Designing a minibinder for a Kaistella biotin ligase

The target is biotin--[acetyl-CoA-carboxylase] ligase from Kaistella, or possibly one domain of it. The site of interest combines strands, loops and a short stretch of helix, and the binder is a 72-residue miniprotein.

Target sequence: MMRLCYLRECSSTHDEIEKFISADTLDIQAVFTFNQTKGKGQYGNTWESSERLSLAYSVAVPEELIKLPNHIFNFHTAEVLADFLANLTNHVPEIKWPNDIIINKKKISGILIEKRIIKSRSYFLIGIGLNVLEENFSHLPKAGSLLTQTGLRFDLESLTHSLHDYLVENLIKPVSEKWVMQNLNRRLFRKNLISVFEIGQSRQNGIIKKVDEDGFLWVELEKDGLQKFFHKEITLLY

Starting binder sequence: MSKNAKRLVDEVKKMFGDELESVEVESYPGHYEIRVKLRDGVEIIYELPKLNPTDDEDEDALLKRARSLFKR

Backbone model:
């Protein structure tokens, strides 16, 4: 029914998962590793990990099982992951727009979603990087792990199986676009707080107001007033 | 095909180069759908939101957002 495959090592689970997909069924296929050498992030970013301290997980969901537009499904995926982590840790994850999971001001997880045609069937390929046991973030001051941010140690294999079951159960449940957007806006990292933003080569203060129905971030900027942004057009400095 | 859809086709050709087998852009009321097929058989579907419901936003604004979406 739902297949979860361990890889001892791989360059990227997001690239490797295509090898495991059979277009003969609507089965949900996933792969994971604790040793990813060339991890990928959303929008051309990279995901850095250490051996057996972090999870790299990818799952292929047939598009036929999902009724949301791509950007709404992207937010929903982040919310389902945040709910899983909240239940697991009894902490309150926030979502840094568009797709980073934050606990106590540190990014502990990132999500990459692409829609691809594989063997004549359309899939959402969902890649999740999750820092679990890593303690050394001196080179990445905005990053943390479940261990550093919650004090909890999790077994990587057990955590991965629990995450997989939770994701596949909750991603395919019907949900309205309106509910997804309301839920996102309740849990936005730094919403209604004064923050510093970089736009081009310039910095100014601003306040995150909302994410709209089209996925744009609205910021009330000190100099430029209320403006909306697509990802990579604006950087939150925190 | 609208002017902005053609601009998106040209930008995909530019960014993907000789890896590109084909590109198709469809314009919808709130977004563009951009289907990219690569020579290695990979086919990717992007959604690029529009700044307004019309298909007539500024070229520089359009392509800046598109480039961030297509980065590899």
């Amino acid at each position: 029914m739902m297949r979860l495959c361990y890889l001892r090592e791989c360059s990227s689970t997001h690239d490797e998962i295509e090898k495991f997909i059979s277009a003969d069924t609507l089965d949900i296929q996933a792969v994971f590793t604790f040793n990813q050498t060339k991890g990928k992030g959303q929008y051309g970013n990279t995901w850095e990990s250490s051996e057996r301290l972090s999870l790299a997980y990818s799952v292929a969901v047939p598009e036929e099982l999902i009724k949301l537009p791509n950007h709404i499904f992207n937010f929903h995926t982040a919310e389902v992951l945040a709910d899983f982590l909240a239940n697991l840790t009894n902490h309150v994850p926030e979502i840094k727009w568009p797709n980073d999971i934050i606990i106590n001001k540190k990014k502990i997880s990132g999500i990459l979603i692409e829609k691809r045609i594989i063997k004549s069937r359309s899939y959402f390929l969902i890649g999740i990087g999750l820092n679990v046991l890593e303690e050394n973030f001196s080179h990445l001051p905005k990053a943390g792990s479940l261990l550093t941010q919650t004090g909890l140690r999790f077994d990587l294999e057990s955590l991965t199986h629990s995450l997989h079951d939770y994701l596949v159960e909750n991603l395919i449940k019907p949900v309205s676009e309106k509910w997804v957007m309301q839920n996102l806006n309740r849990r936005l990292f730094r919403k209604n707080l004064i923050s510093v933003f970089e736009i081009g080569q310039s910095r100014q203060n601003g306040i995150i107001k909302k994410v709209d129905e089209d996925g744009f971030l609205w910021v009330e900027l000190e100099k430029d007033g209320l403006q909306k942004f697509f990802h990579k057009e604006i950087t939150l400095l925190y | 095909m609208s002017k902005n859809a053609k601009r998106l086709v040209d930008e995909v050709k530019k960014m993907f180069g000789d890896e590109l087998e084909s590109v198709e852009v469809e314009s919808y009321p709130g977004h563009y759908e951009i289907r990219v097929k690569l020579r290695d058989g990979v086919e990717i579907i992007y959604e690029l939101p529009k700044l307004n419901p019309t298909d007539d936003e500024d070229e520089d604004a359009l392509l800046k957002r598109a480039r961030s979406l297509f980065k590899r």

All structures here are computer predictions, and every effect on binding is calculated from them rather than measured.

At the start, the binder's third strand pairs with the target strand running from Lys115 to Ile117. The end of that binder strand, the following loop and the second helix lie against the target's Phe216 and Phe230. Every mutation is in the binder, and each design is built from, and compared with, the best design so far.

What happens on changing glutamate 43 to threonine and serine 68 to alanine? Prediction: the pair strongly destabilizes the complex. Binder Glu43 forms a backbone hydrogen bond with target Ile117 and rests against it, while Ser68 only grazes the target around Phe230. The mutant has no reliable modelled placement, so its contacts are unknown and neither mutation can be singled out.

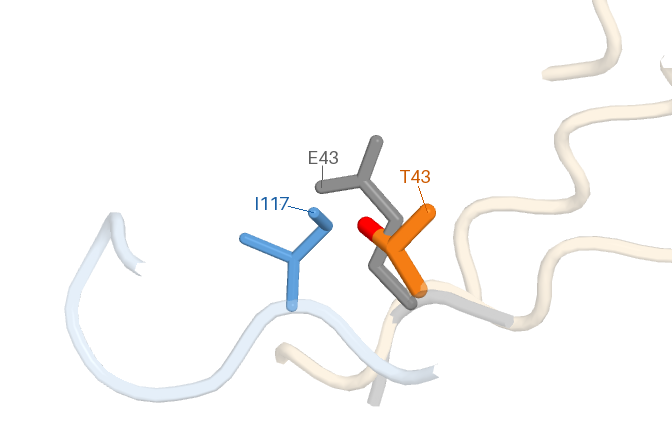
Glutamate 43 to threonine, overlaid on the earlier pose near Ile117, with the old side chain gray, the new one orange and target residues blue. These views use one predicted model apiece and draw its polar contacts as dashes; only those that persist from model to model count as bonds in the text.

How does the binder respond to isoleucine 45 to serine with arginine 65 to leucine? Prediction: computed binding goes down sharply. Ile45 pairs its backbone with target Lys115 and lies against Lys115 and Ile117, while Arg65 reaches target Phe230 and Glu233. The mutant's position is uncertain, but both replacements are shorter and may leave these surfaces uncovered.

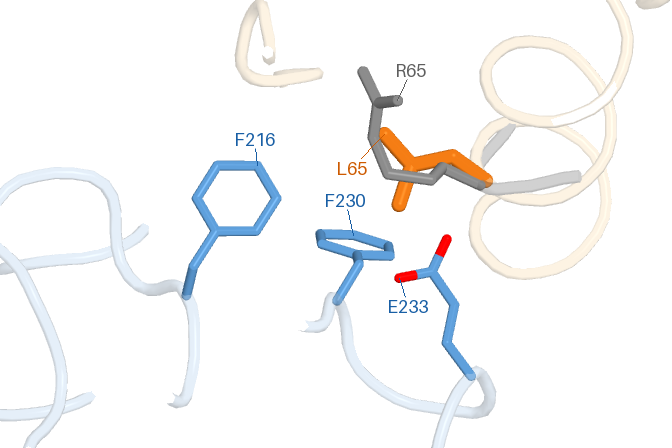
Arginine 65 to leucine, overlaid on the earlier pose near target Phe216, Phe230 and Glu233.

What about isoleucine 44 to leucine and proline 49 to histidine? Prediction: the combination is highly unfavorable. Ile44 makes only glancing contact, whereas Pro49 nestles against target Phe216 and Phe230. No dependable arrangement emerges for the mutant. A larger, more polar histidine may fit those rings poorly, although the leucine could also contribute.

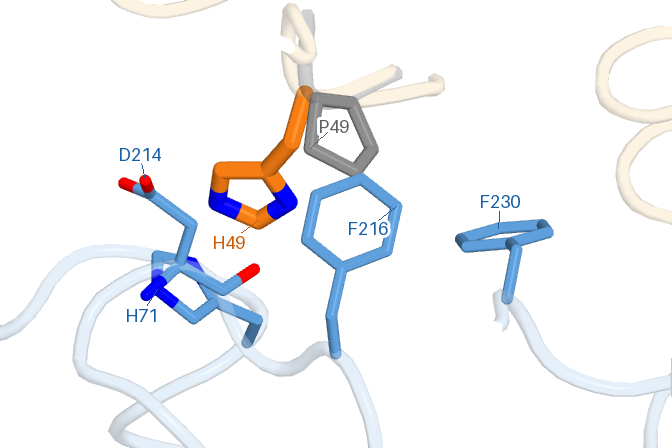
Proline 49 to histidine, overlaid on the earlier pose near target His71, Asp214, Phe216 and Phe230.

Where do leucine 51 to isoleucine and arginine 65 to glutamine lead? Prediction: affinity is much lower. Binder Leu51 leans on target Phe216 and hydrogen-bonds through its backbone to Lys228. The mutant cannot be placed with confidence. Isoleucine branches closer to the backbone and glutamine lacks arginine's reach and charge, so either might disturb the fit.

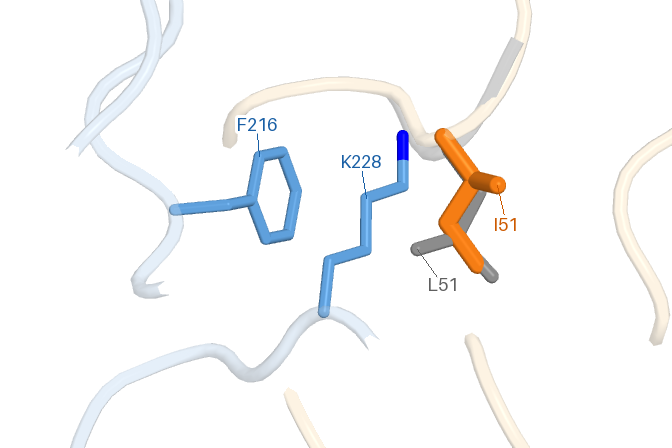
Leucine 51 to isoleucine, overlaid on the earlier pose near target Phe216 and Lys228.

What follows from glutamate 47 to lysine and lysine 71 to glutamine? Prediction: the complex is greatly destabilized, with no settled binding mode. Binder Glu47 hydrogen-bonds to the backbone of target Asn70, and Lys71 sits near the like charge of target Lys232. Glutamine should relieve that repulsion, but lysine cannot accept a hydrogen bond as glutamate does, which may matter more. All designs up to here are set aside.

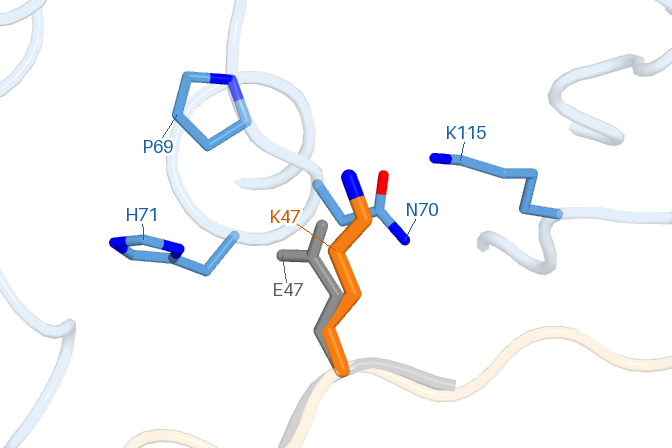
Glutamate 47 to lysine, overlaid on the earlier pose near target Pro69, Asn70, His71 and Lys115.

What does leucine 51 to methionine do alone? Prediction: it stabilizes the complex. Met51 keeps the contact with target Phe216 and the backbone bond to Lys228, and now also lies against Lys228, plausibly because it is longer and more flexible. Elsewhere, binder Lys71 no longer crowds target Lys232, though binder Arg72 approaches the like charge of target Arg116. This becomes the best design so far.

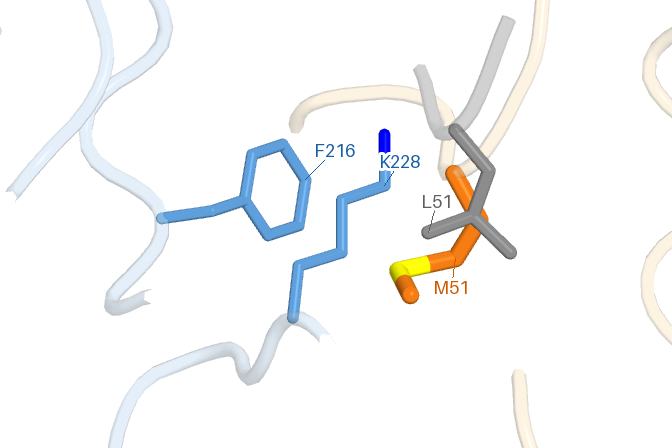
Leucine 51 to methionine beside target Phe216 and Lys228.

How do glutamate 43 to leucine and glutamate 47 to serine fare? Prediction: computed binding falls steeply. The two glutamates meet target Ile117 and Asn70 respectively, and the mutant's contacts cannot be trusted. Serine may be too short to reach Asn70, but both negative charges also disappear, so the cause stays open.

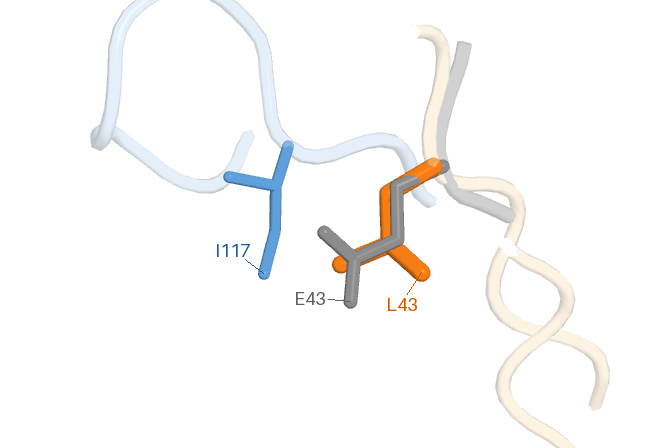
Glutamate 43 to leucine beside target Ile117.

What is the effect of lysine 50 to glutamate with lysine 71 to glutamine? Prediction: the pair is unfavorable, and the binder's placement becomes uncertain. Lys50 only brushes target Phe216, and Lys71 by now has no consistent partner. The contacts do not explain this loss.

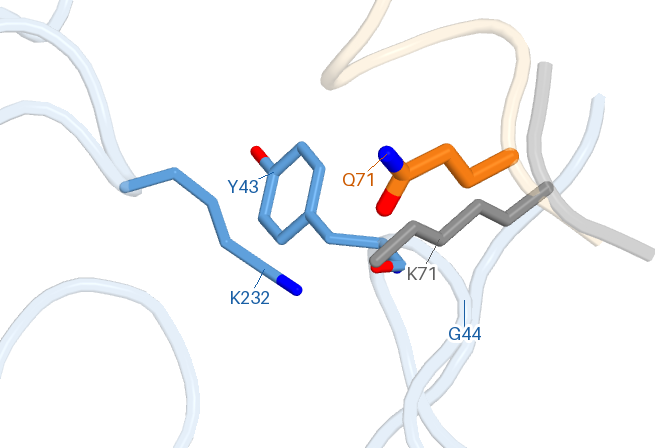
Lysine 71 to glutamine beside target Tyr43, Gly44 and Lys232.

What comes of glutamate 43 to aspartate and glutamate 47 to methionine? Prediction: affinity is far lower, with no convincing model of the complex. Aspartate keeps the charge beside target Ile117 but shortens the side chain. Methionine offers length but is a poor hydrogen-bond partner for target Asn70. Either could be responsible, and the Met51 design stays in place.

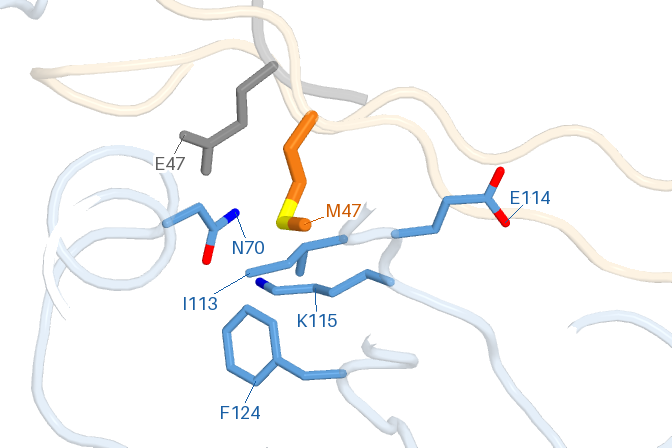
Glutamate 47 to methionine beside target Asn70, Ile113, Glu114, Lys115 and Phe124.

What happens with glycine 30 to arginine? Prediction: computed binding goes up greatly. Gly30, in a binder loop, has no lasting contact with the target, whereas Arg30 forms a salt bridge with target Asp214. A long, positive side chain apparently reaches an acidic loop that glycine leaves unused. Binder Arg72 also no longer sits near target Arg116. Arg30 joins Met51 in the best design so far.

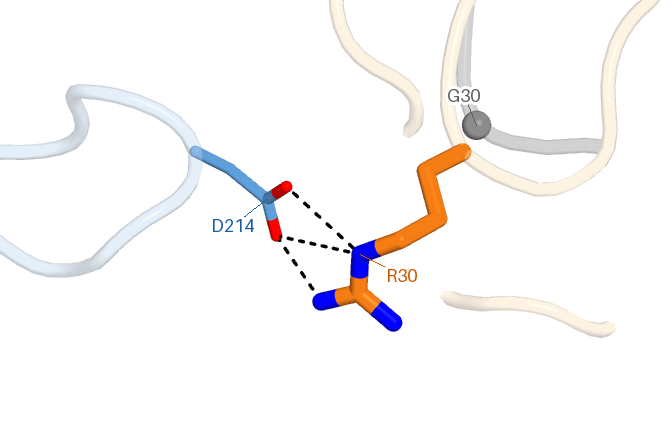
Glycine 30 to arginine beside target Asp214.

How does glutamate 43 to methionine compare? Prediction: it destabilizes the complex. Met43 retains both the backbone bond and the side-chain contact with target Ile117, so the contacts give no explanation. Glutamate's charge may help near the target's basic Lys115 and Arg116, although it makes no salt bridge in the models.

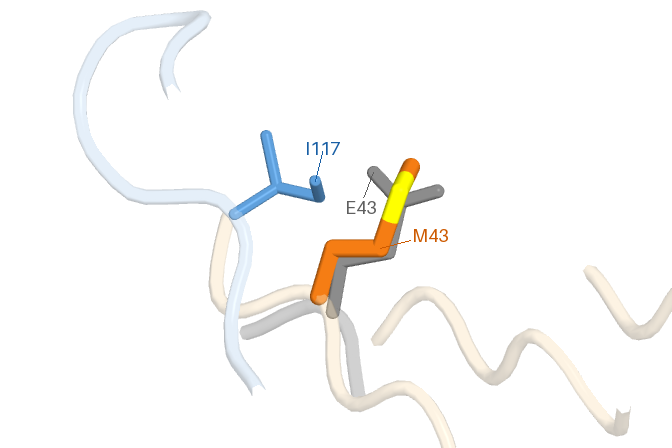
Glutamate 43 to methionine beside target Ile117.

What about arginine 30 to histidine together with lysine 50 to aspartate? Prediction: the pair is strongly unfavorable and leaves the binder's position in doubt. Histidine is shorter and mostly neutral, so it probably cannot preserve the salt bridge to target Asp214. Lys50 has little contact to lose, but this second acidic replacement there may share the blame.

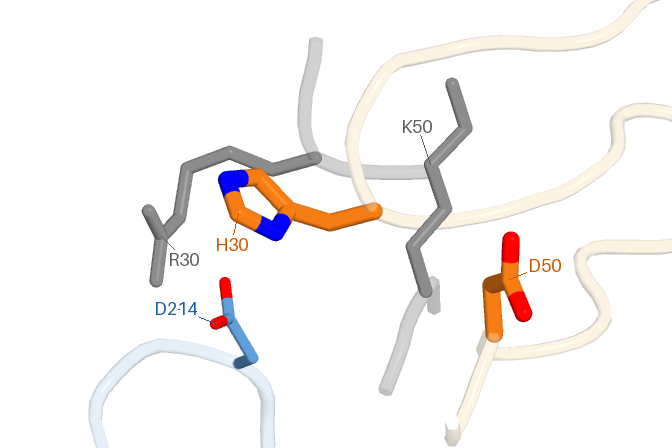
Arginine 30 to histidine and lysine 50 to aspartate, with target Asp214 drawn.

What does glutamate 43 to arginine do? Prediction: affinity drops a long way. No trustworthy structure shows whether the pairing with target Ile117 survives. Reversing the charge beside a basic target strand could be costly, which would fit the milder loss with neutral methionine.

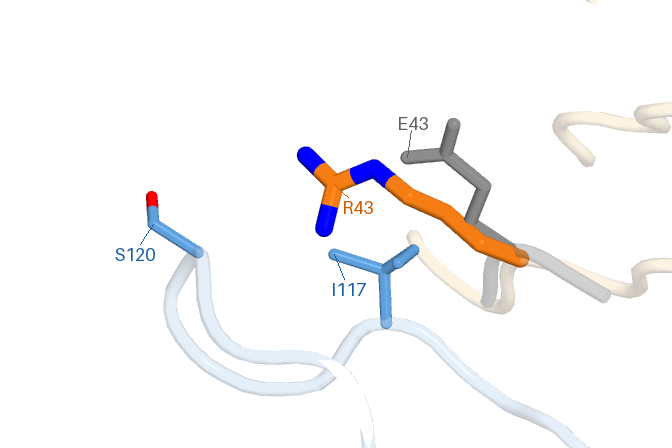
Glutamate 43 to arginine, overlaid on the earlier pose near target Ile117 and Ser120.

And glutamate 43 to alanine? Prediction: it markedly destabilizes the complex. The backbone bond to target Ile117 remains, but the side-chain contact is gone. Taken with methionine and arginine, this suggests that both length and negative charge matter here. Glu43 stays.

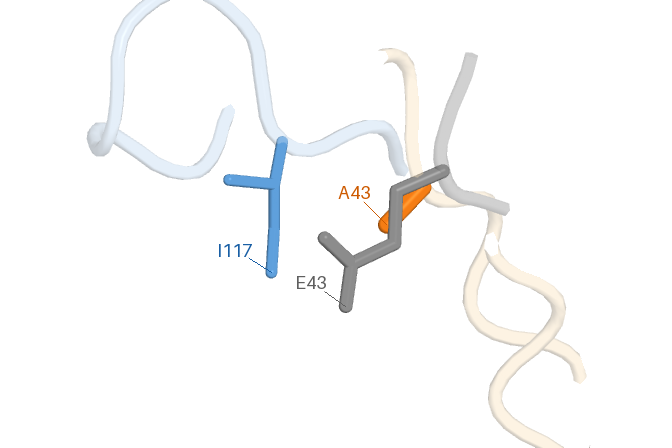
Glutamate 43 to alanine beside target Ile117.

What results from methionine 51 to leucine with serine 68 to isoleucine? Prediction: affinity is higher. Leu51 keeps target Phe216 and the backbone bond to Lys228 but gives up methionine's extra contact. Ser68 by this point rests against target Lys232, and Ile68 covers Phe230 as well, while binder Val42 loses touch with target Arg116. Added nonpolar contact with Phe230 is a plausible reason for the gain, but the mutations are not tested separately. Both are kept.

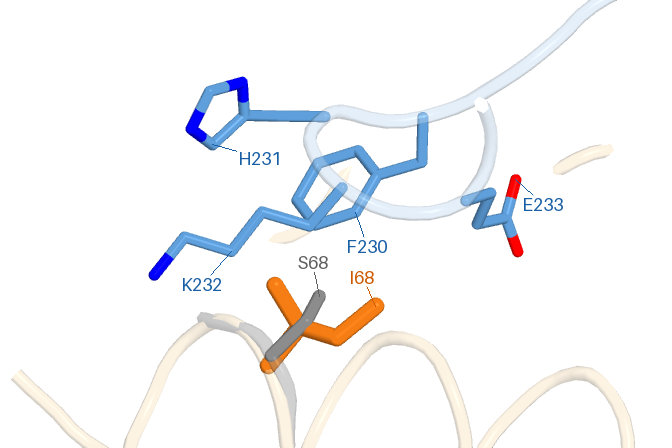
Serine 68 to isoleucine beside target Phe230, His231, Lys232 and Glu233.

This last design is the best overall, with much higher predicted affinity than the start and a confidently modelled interface. It differs from the start only by Arg30 and Ile68, and its Arg30 forms salt bridges with both Glu213 and Asp214 of the target.

Final binder sequence: MSKNAKRLVDEVKKMFGDELESVEVESYPRHYEIRVKLRDGVEIIYELPKLNPTDDEDEDALLKRARILFKR

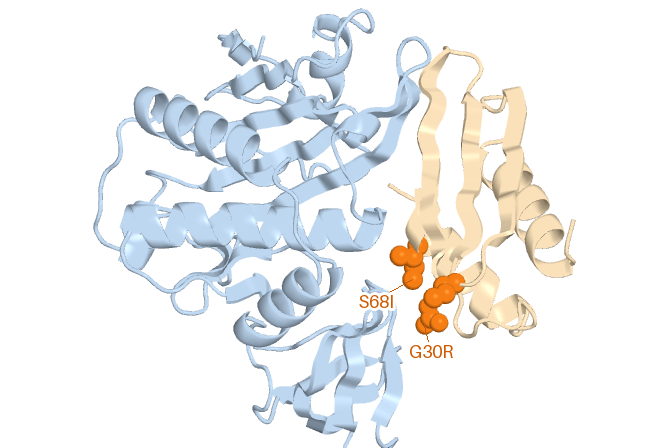
The final complex, with the target pale blue, the binder pale orange and side chains that differ from the start as orange spheres.

For this target, the predictions favor a long, positive side chain at binder position 30, facing the acidic loop. They favor a strand paired with target Lys115 and Ile117, carrying glutamate at 43, nonpolar isoleucine at 45, and glutamate at 47 to hydrogen-bond with target Asn70. Around target Phe216 and Phe230, they favor a nonpolar cover of Leu48, Pro49, leucine or methionine at 51, Ile68 and Leu69, flanked by the long side chain of Arg65.

The clearest thing to avoid is replacing Glu43, whether with a small, nonpolar or positive residue. The predictions also discourage histidine at 30 or 49, serine at 45, acidic residues at 50, isoleucine at 51, and replacing Glu47 or Arg65, though these warnings rest on paired mutations and are less certain.